Interviewer: The surface this nanobody covers is mostly helical, with acidic side chains around a small hydrophobic patch and a lysine at either end. It belongs to the small ribosomal subunit protein bS20, from Bacteria candidate phyla.

The target sequence is: MPIKDAGKKDVRQNERRQVRNLRKKRELHDLIQDFDNAIKDEKFAEAEQMLPTIQKKLDKASNSFLKRGRAQRKVSRLNKRLNTAKASA

The starting nanobody is: EVQLVESGGGVVQPGGSLRLSCVASRIISSINSKAWYRQTPGNQRDWLATILRGGDQLYADSVKGRFTVSRDNAKNTVYLQMNSLRPEDTALYYCRDTNTDYWGQGTLVTVSS

Predicted complex (target, then binder):
């Protein structure tokens, strides 16, 4: 039996949120991979300019599917990785 | 043989515009982030702009507001629209795929009166 119209709408809205969150998780993962690749290839200007965008997306994720403390630690670790790689170049 | 091909360079007067293209071969994913660089003789390549996998655009301060990076995934092509060109923009312009670190051979832009 189909659920009531209001219940069907709620299920579709939850499914859309889940799809959006999964896309955001993949996008964030791919962006951090691009950052890591830029560091590995010693393209430090590219990596450095990615950090504000990564931080913005981590902040948005902390409003929905990621704890704020984890988001802040991730940004801190990425900054440290960039600074360490620049010093070793 | 060549995995990325830049085109659209040429001679233009100060204040002019050019649009550069970077066509990637099919072995390079069209959604990979792409970056534009330029190089003058005797200097290292300078980063200018990147278009990220999600479509976000990054710019060096020296070109913000004048250059725009974009892409057409169906054509496996990335563009650099260059406006308000200045003599110091004269350089060899390169496209780079950020995942594979492949580079094109470059396209020359000359800005002179």
């Amino acid at each position: 039996m189909p659920i009531k119209d209001a219940g069907k709408k709620d299920v579709r809205q939850n499914e859309r949120r889940q799809v959006r969150n999964l896309r955001k998780k993949r996008e964030l993962h791919d962006l951090i991979q691009d950052f890591d690749n830029a560091i590995k290839d010693e393209k430090f200007a590219e990596a450095e300019q990615m950090l504000p965008t990564i931080q913005k997306k981590l902040d948005k994720a902390s409003n929905s599917f990621l704890k704020r403390g984890r988001a802040q630690r991730k940004v801190s670790r990425l900054n440290k990785r960039l600074n360490t790689a620049k010093a070793s170049a | 043989e060549v995995q990325l091909v830049e085109s659209g360079g040429g001679v233009v007067q100060p204040g002019g515009s050019l649009r550069l293209s970077c066509v990637a071969s099919r072995i390079i994913s069209s959604i990979n982030s792409k970056a534009w660089y330029r190089q003058t003789p005797g200097n290292q390549r300078d980063w200018l702009a990147t278009i990220l996998r999600g479509g976000d655009q990054l710019y060096a301060d020296s070109v913000k507001g004048r250059f725009t990076v974009s892409r057409d995934n169906a054509k496996n092509t990335v563009y650099l629209q260059m406006n308000s060109l200045r003599p110091e923009d004269t350089a060899l312009y390169y496209c780079r795929d950020t995942n594979t670190d492949y580079w094109g051979q470059g396209t020359l832009v000359t800005v002179s009166s």

How should we read what follows?

Designer: None of these binders has been made or assayed, so every structure and binding effect is a prediction. Numbering runs sequentially along each chain, without an antibody scheme. Mutations are always in the binder, and each variant is compared with the baseline, the best design up to that point.

Interviewer: What happens with L58Y in CDR2 and D101E in CDR3?

Designer: Predicted affinity falls sharply. Binder Leu58 normally rests against target Gln49 and Met50, and binder Asp101 lies beside the like-charged target Asp41. The variant has no reliable docking, so contacts cannot show whether the bulkier ring or the longer acid is responsible.

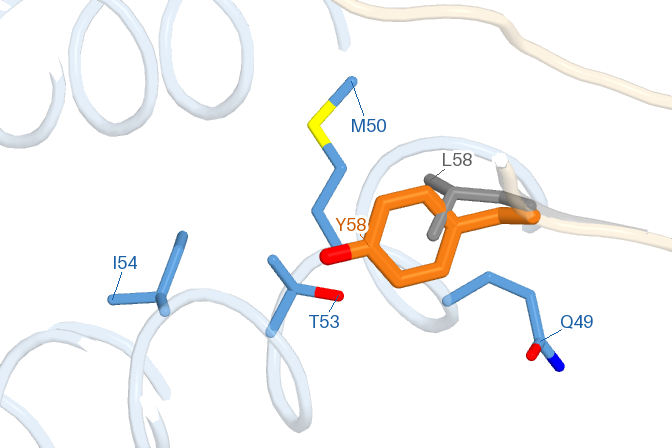
L58Y, overlaid on the earlier pose near target Gln49, Met50 and Thr53, with the old side chain gray, the new one orange and target residues blue. Dashes in these pictures mark polar contacts in a single prediction; the text follows the consensus of the predictions, so the two can differ.

Interviewer: And T98K, in CDR3?

Designer: It is predicted to be tolerated, with no real gain. The threonine only grazes the target, whereas lysine forms a salt bridge with target Glu46. However, binder Arg96 loses its own bridge to that glutamate, so one cation may simply be replacing another.

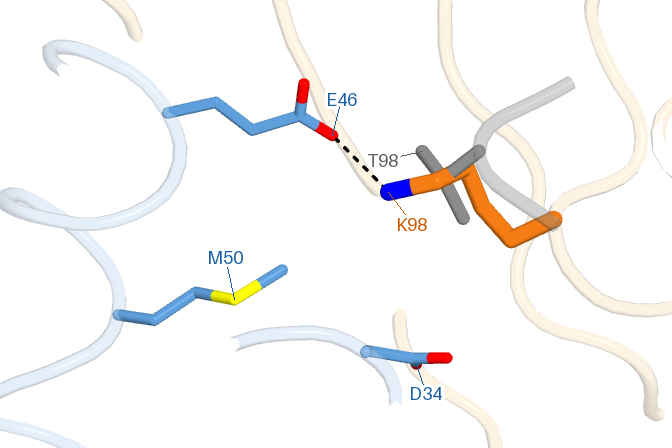
T98K with target Asp34, Glu46 and Met50.

Interviewer: How about L52R with D56R, both in CDR2?

Designer: The pair is predicted to be severely damaging. In the baseline, Leu52 touches target Leu31 and Asp56 pairs with target Lys57. No dependable pose emerges, but putting charge against a hydrophobic residue and facing a lysine with arginine are both plausible liabilities.

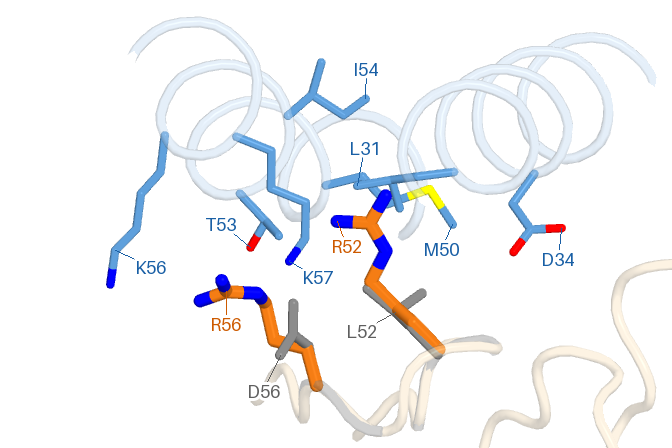
L52R and D56R, overlaid on the earlier pose near target Leu31, Met50 and Lys57.

Interviewer: Take A35M in CDR1 with R96Y in CDR3.

Designer: Predicted affinity drops steeply, and the binder finds no convincing placement. Ala35 only brushes target Glu46, while Arg96 bridges target Asp41 and Glu46. Tyrosine cannot supply that charge and methionine needs more room than alanine, so either could be at fault.

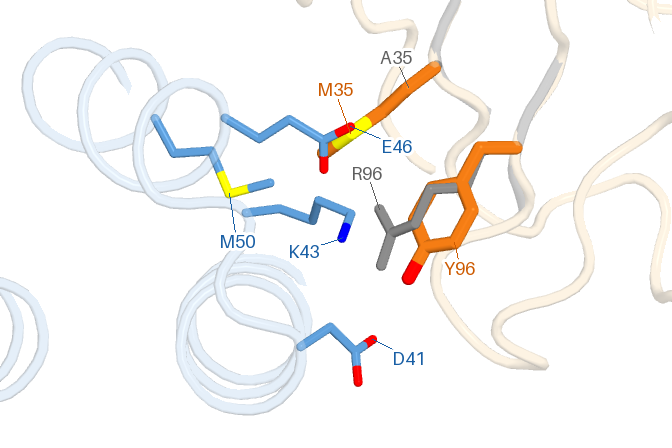
R96Y and A35M, overlaid on the earlier pose near target Asp41, Lys43 and Glu46.

Interviewer: What of R53H in CDR2 with R96D?

Designer: This is predicted to be damaging. His53 still touches target Asp30 but lacks the arginine's salt bridge. Asp96 pairs with target Lys43, yet gives up the bridges to Asp41 and Glu46 and sits close to the latter's negative charge. Removing cations from this acidic surface probably costs more than the new pairing returns.

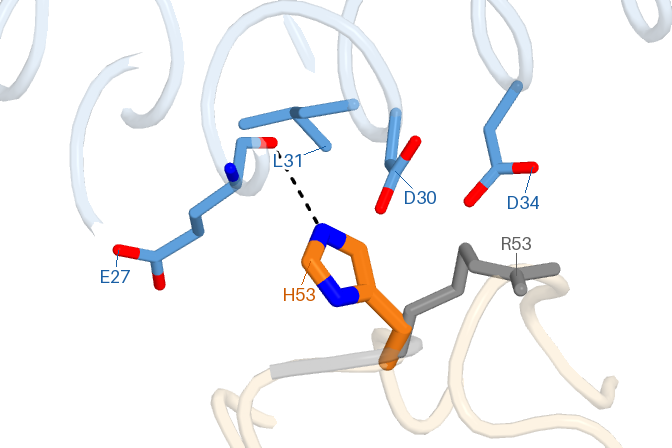
R53H with target Glu27, Asp30, Leu31 and Asp34.

Interviewer: And D101N on its own?

Designer: Predicted affinity rises, and this becomes the baseline. Asparagine keeps the aspartate's contact with target Asp41 without bringing a negative charge to it, so relief of repulsion is the likely explanation. Binder Arg53 also gains contact with target Asp34.

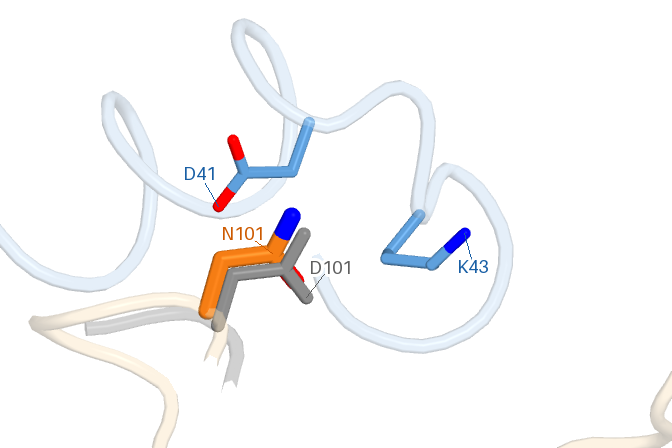
D101N with target Asp41 and Lys43.

Interviewer: What does N99T do in CDR3?

Designer: Predicted affinity holds steady, so the baseline stays. Asn99 hydrogen-bonds to target Asn37. Threonine reaches that residue through its backbone and adds a bond to target Asp34, while binder Arg53 loses touch with Asp34. It looks like an even exchange.

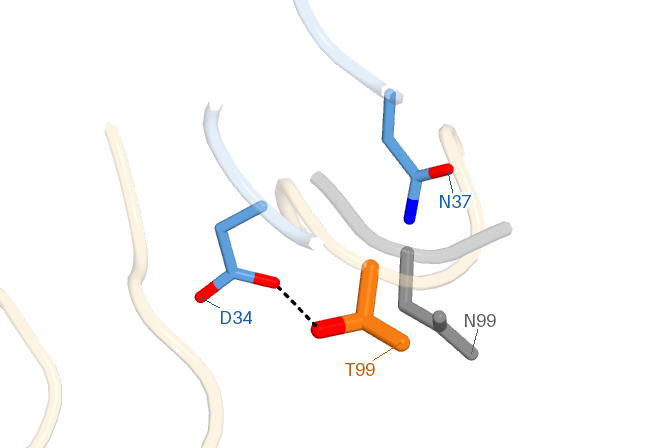
N99T with target Asp34 and Asn37.

Interviewer: Consider D56E with N99R.

Designer: Together they are predicted to be advantageous, and both are carried forward. Glu56 keeps the salt bridge to target Lys57 and extends to Thr53, though it remains near the like-charged Glu27. Arg99 trades a hydrogen bond with target Asn37 for one with Gln33, and brings positive charge to an acidic region. Either mutation could account for the gain.

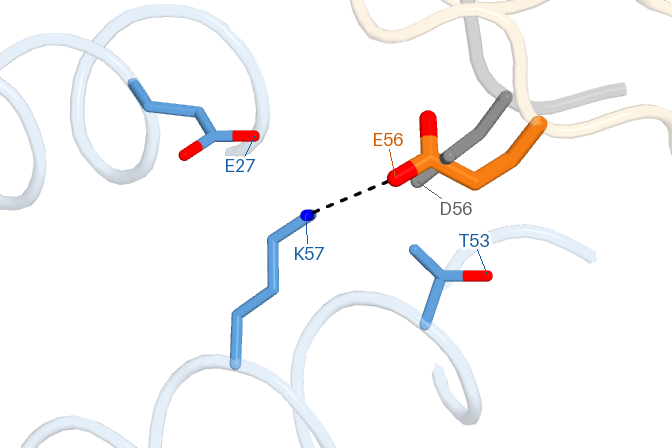
D56E with target Glu27, Thr53 and Lys57.

Interviewer: How does T50Y in CDR2 fare with R96K?

Designer: Predicted affinity falls a long way. Thr50 has only slight contact with target Glu46, whereas tyrosine engages target Leu31 and Asp34. Lys96 also turns to Asp34, leaving Asp41 and Glu46. The pose shifts, and binder Ser33 and Tyr37 lose their hydrogen bonds, so the new contacts seem to come at the expense of the original fit.

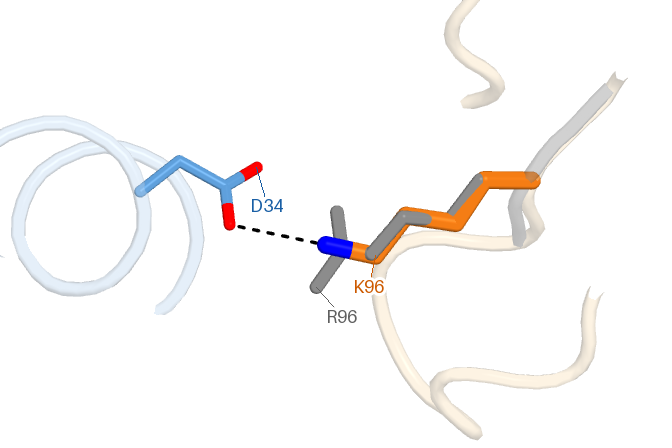
R96K near target Asp34, with the old binder overlaid on the new pose.

Interviewer: And T50H with T98H?

Designer: These are predicted to be tolerated, but are not kept. Both threonines have little contact, while both histidines touch target Asp34 and hydrogen-bond to Glu46. Meanwhile, binder Leu52 loses target Met50, and binder Glu56 loses Thr53. The gains and losses may cancel.

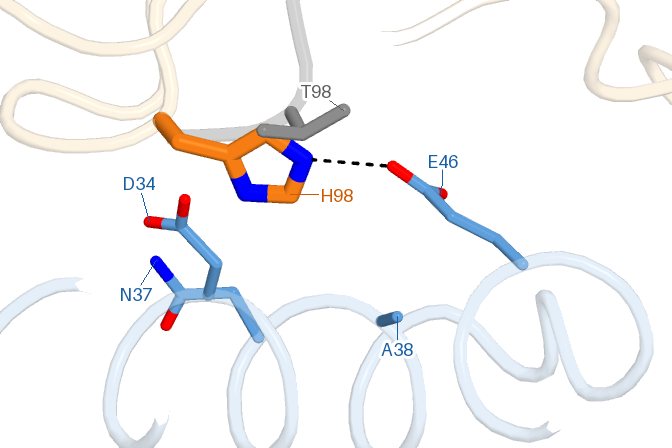
T98H with target Asp34, Asn37, Ala38 and Glu46.

Interviewer: What about L52V with Y59F, in CDR2?

Designer: Predicted affinity falls. Leu52 spans target Leu31, Met50 and Thr53, but the shorter valine reaches only Leu31. Position 59 skims target Gln49 with either ring. Reduced hydrophobic coverage is the likelier cause, although neither mutation appears alone.

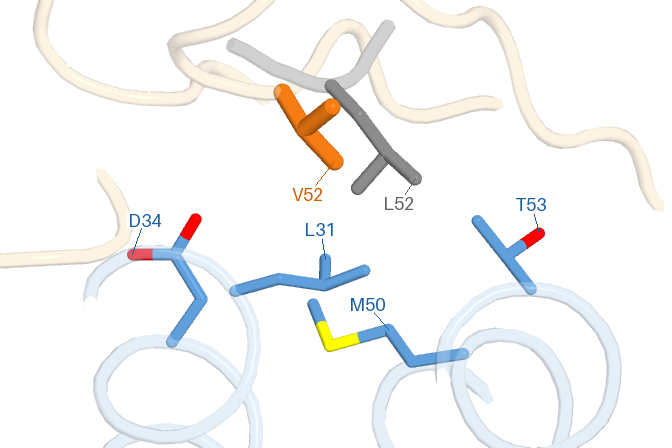
L52V with target Leu31, Met50 and Thr53.

Interviewer: Now S33T in CDR1 with T98R.

Designer: The combination is predicted to be advantageous and becomes the baseline. Thr33 keeps serine's hydrogen bond to target Asp34 and fits against it more closely. Arg98 replaces a marginal contact by lying along target Asn37 and Ala38 and bridging Asp41 and Glu46. Binder Arg96 gives up Glu46, but binder Thr50 now bonds to it, and Arg99 pairs with target Asp30. Arginine's broad charged tip plausibly suits the neighboring acids, though the credit cannot be divided.

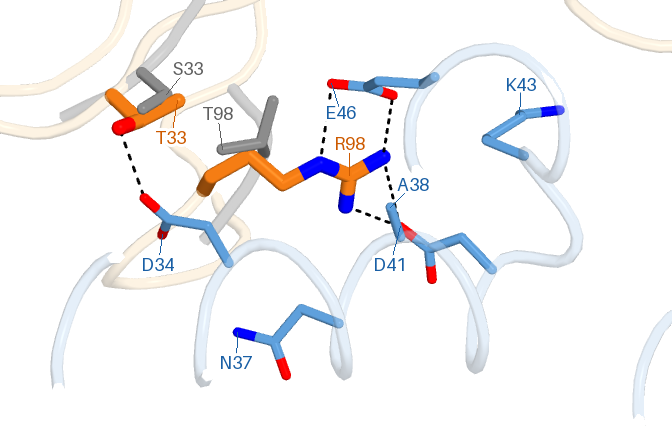
T98R and S33T with target Asp34, Asn37, Asp41 and Glu46.

Interviewer: What follows from L58F with R98K?

Designer: They are predicted to be damaging. Phe58 leaves target Gln49 and covers Leu31, Met50 and Thr53. Lys98 keeps the bridge to target Glu46 but loses Asn37, Ala38 and Asp41, and binder Thr33 separates from Asp34. Charge alone may be insufficient at position 98, though the new ring could also disturb the fit.

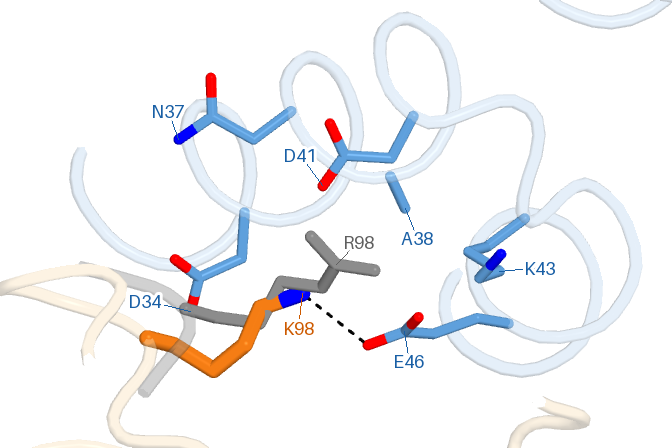
R98K with target Asn37, Ala38, Asp41 and Glu46.

Interviewer: And Q57L in CDR2 with R98Y?

Designer: Predicted affinity is essentially unchanged, and the baseline stands. Binder position 57 makes no lasting contact either way. Tyr98 has no salt bridges, but spreads over target Asp34, Asn37, Ala38 and Met50 and hydrogen-bonds to Glu46. Broad coverage can apparently substitute for charge here.

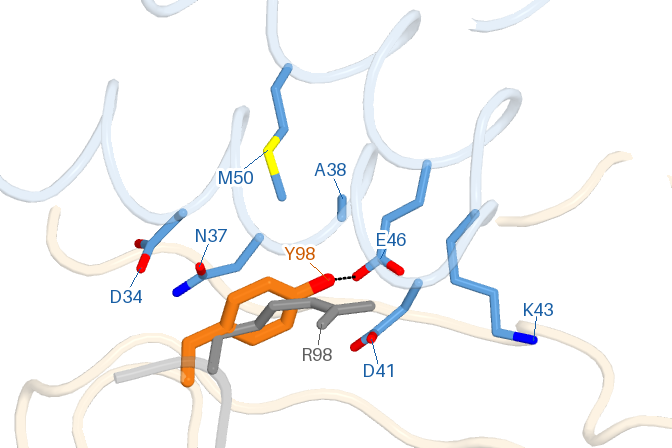
R98Y with target Asp34, Asn37, Ala38, Glu46 and Met50.

Interviewer: What does T50P do?

Designer: It is predicted to be highly damaging. Proline cannot make threonine's hydrogen bond to target Glu46 and hardly reaches Leu31 and Asp34. The binder shifts, pulling its Thr33 from target Asp34 and its Tyr37 from Lys43. Proline's constraint on the backbone may contribute.

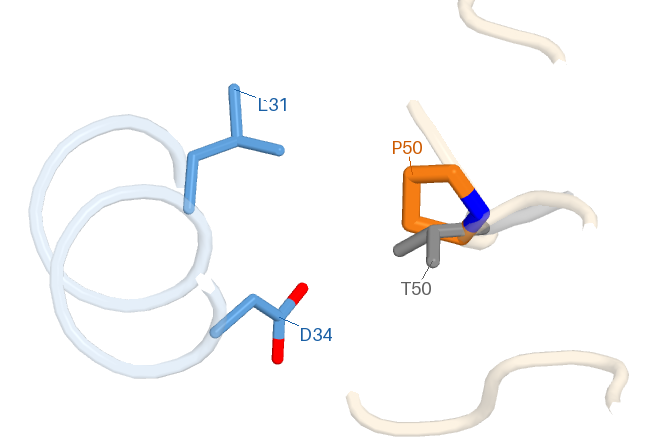
T50P near target Leu31 and Asp34, with the old binder overlaid on the new pose.

Interviewer: How about G54R with E56A, in CDR2?

Designer: The pair is predicted to be tolerated and is not adopted. Arg54 forms a salt bridge with target Glu27, which glycine scarcely contacts. Ala56 gives up target Lys57 and Thr53 but also removes the negative charge near Glu27. These effects may balance.

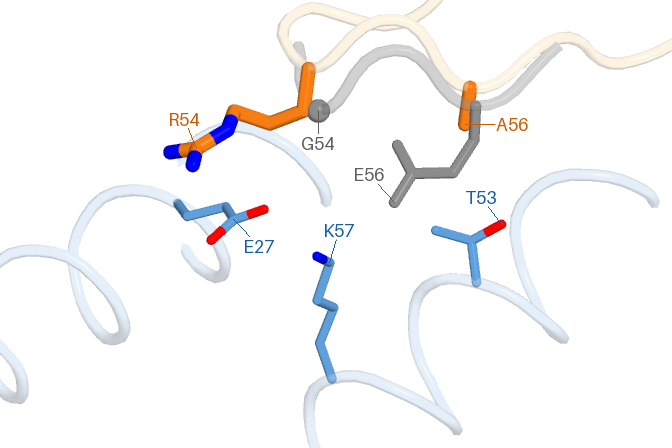
E56A and G54R with target Glu27, Thr53 and Lys57.

Interviewer: And T50V with L52Y?

Designer: Predicted affinity falls heavily, and no trustworthy pose is available to explain it. Valine lacks the hydroxyl that Thr50 offers target Glu46, and tyrosine may be too large for Leu52's place among target Leu31, Met50 and Thr53.

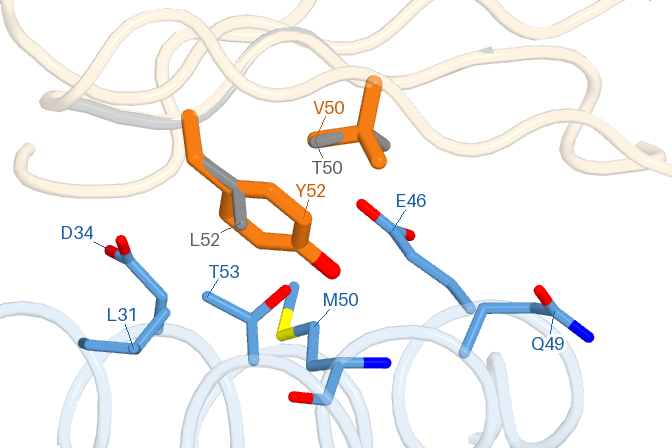
L52Y and T50V, overlaid on the earlier pose near target Leu31, Glu46, Met50 and Thr53.

Interviewer: What about T50K?

Designer: This is predicted to be strongly damaging. Lysine abandons the bond to target Glu46, touching Leu31 and pairing with Asp34 instead. The pose moves, and binder Thr33 and Tyr37 lose their contacts with target Asp34 and Lys43. The long side chain seems to fit only by displacing the binder.

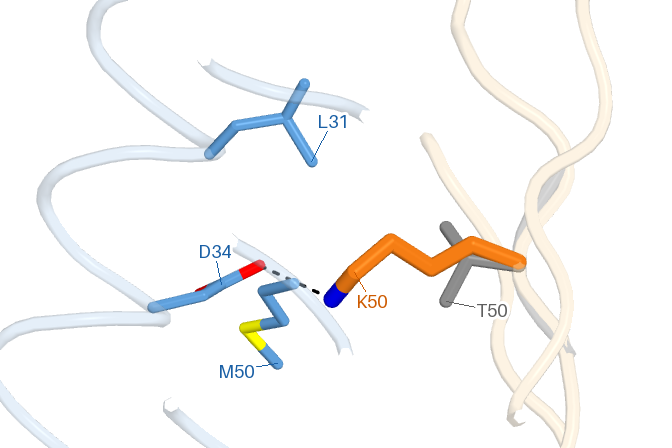
T50K near target Leu31, Asp34 and Met50, with the old binder overlaid on the new pose.

Interviewer: And E56I with N101D?

Designer: Predicted affinity stays about level, so the baseline remains. Ile56 loses the bridge to target Lys57 and only grazes Thr53, but escapes the repulsion from Glu27. Asn101 has little target contact by now, and aspartate restores a like charge near Asp41. The contacts do not explain why this costs so little, though binder Arg98 may now offset that charge.

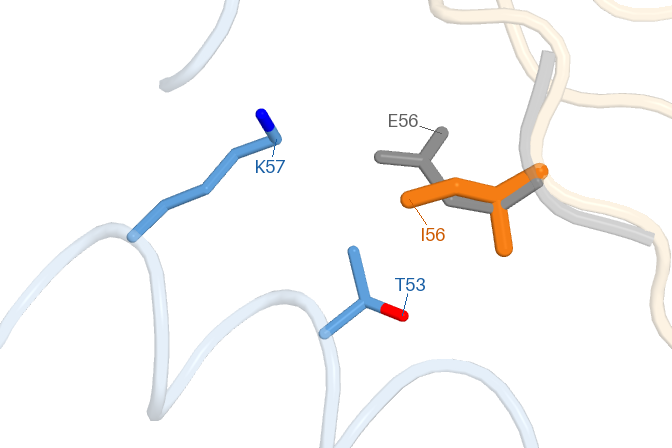
E56I with target Thr53 and Lys57.

Interviewer: Which design comes out best overall?

Designer: The one carrying S33T, D56E, T98R, N99R and D101N. Its predicted binding is far better than the starting nanobody's, and its modelled interface is moderately confident.

Its sequence is: EVQLVESGGGVVQPGGSLRLSCVASRIISSINTKAWYRQTPGNQRDWLATILRGGEQLYADSVKGRFTVSRDNAKNTVYLQMNSLRPEDTALYYCRDRRTNYWGQGTLVTVSS

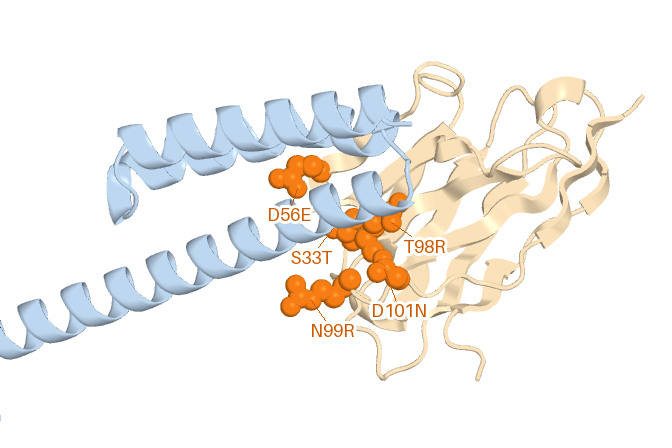
The whole final complex, with the target pale blue, the binder pale orange and side chains that differ from the start as orange spheres.

Interviewer: So what does this target want from a binder?

Designer: The predictions favor arginines facing its acids: binder Arg53 and Arg99 at target Asp30, Arg96 at Asp41, and Arg98 between Asp41 and Glu46. Position 98 seems to reward broad contact, since tyrosine also serves in one paired variant. Small hydroxyl side chains suit binder positions 33 and 50, bonding to target Asp34 and Glu46.

Leucines at binder positions 52 and 58 cover the patch around target Leu31, Met50 and Thr53. Framework Tyr37 and Trp47 hold the stretch from target Lys43 to Gln49, though they are never varied. Binder position 56 is more permissive, and a neutral residue is favored at 101, at least before Arg98 is present.

The predictions argue against proline or lysine at binder position 50, where only histidine, alongside T98H, is tolerated as a replacement. Every variant replacing Leu52, Leu58 or Arg96 also loses ground, although each carries a second mutation. Above all, they disfavor new contacts that pull the binder out of its existing pose.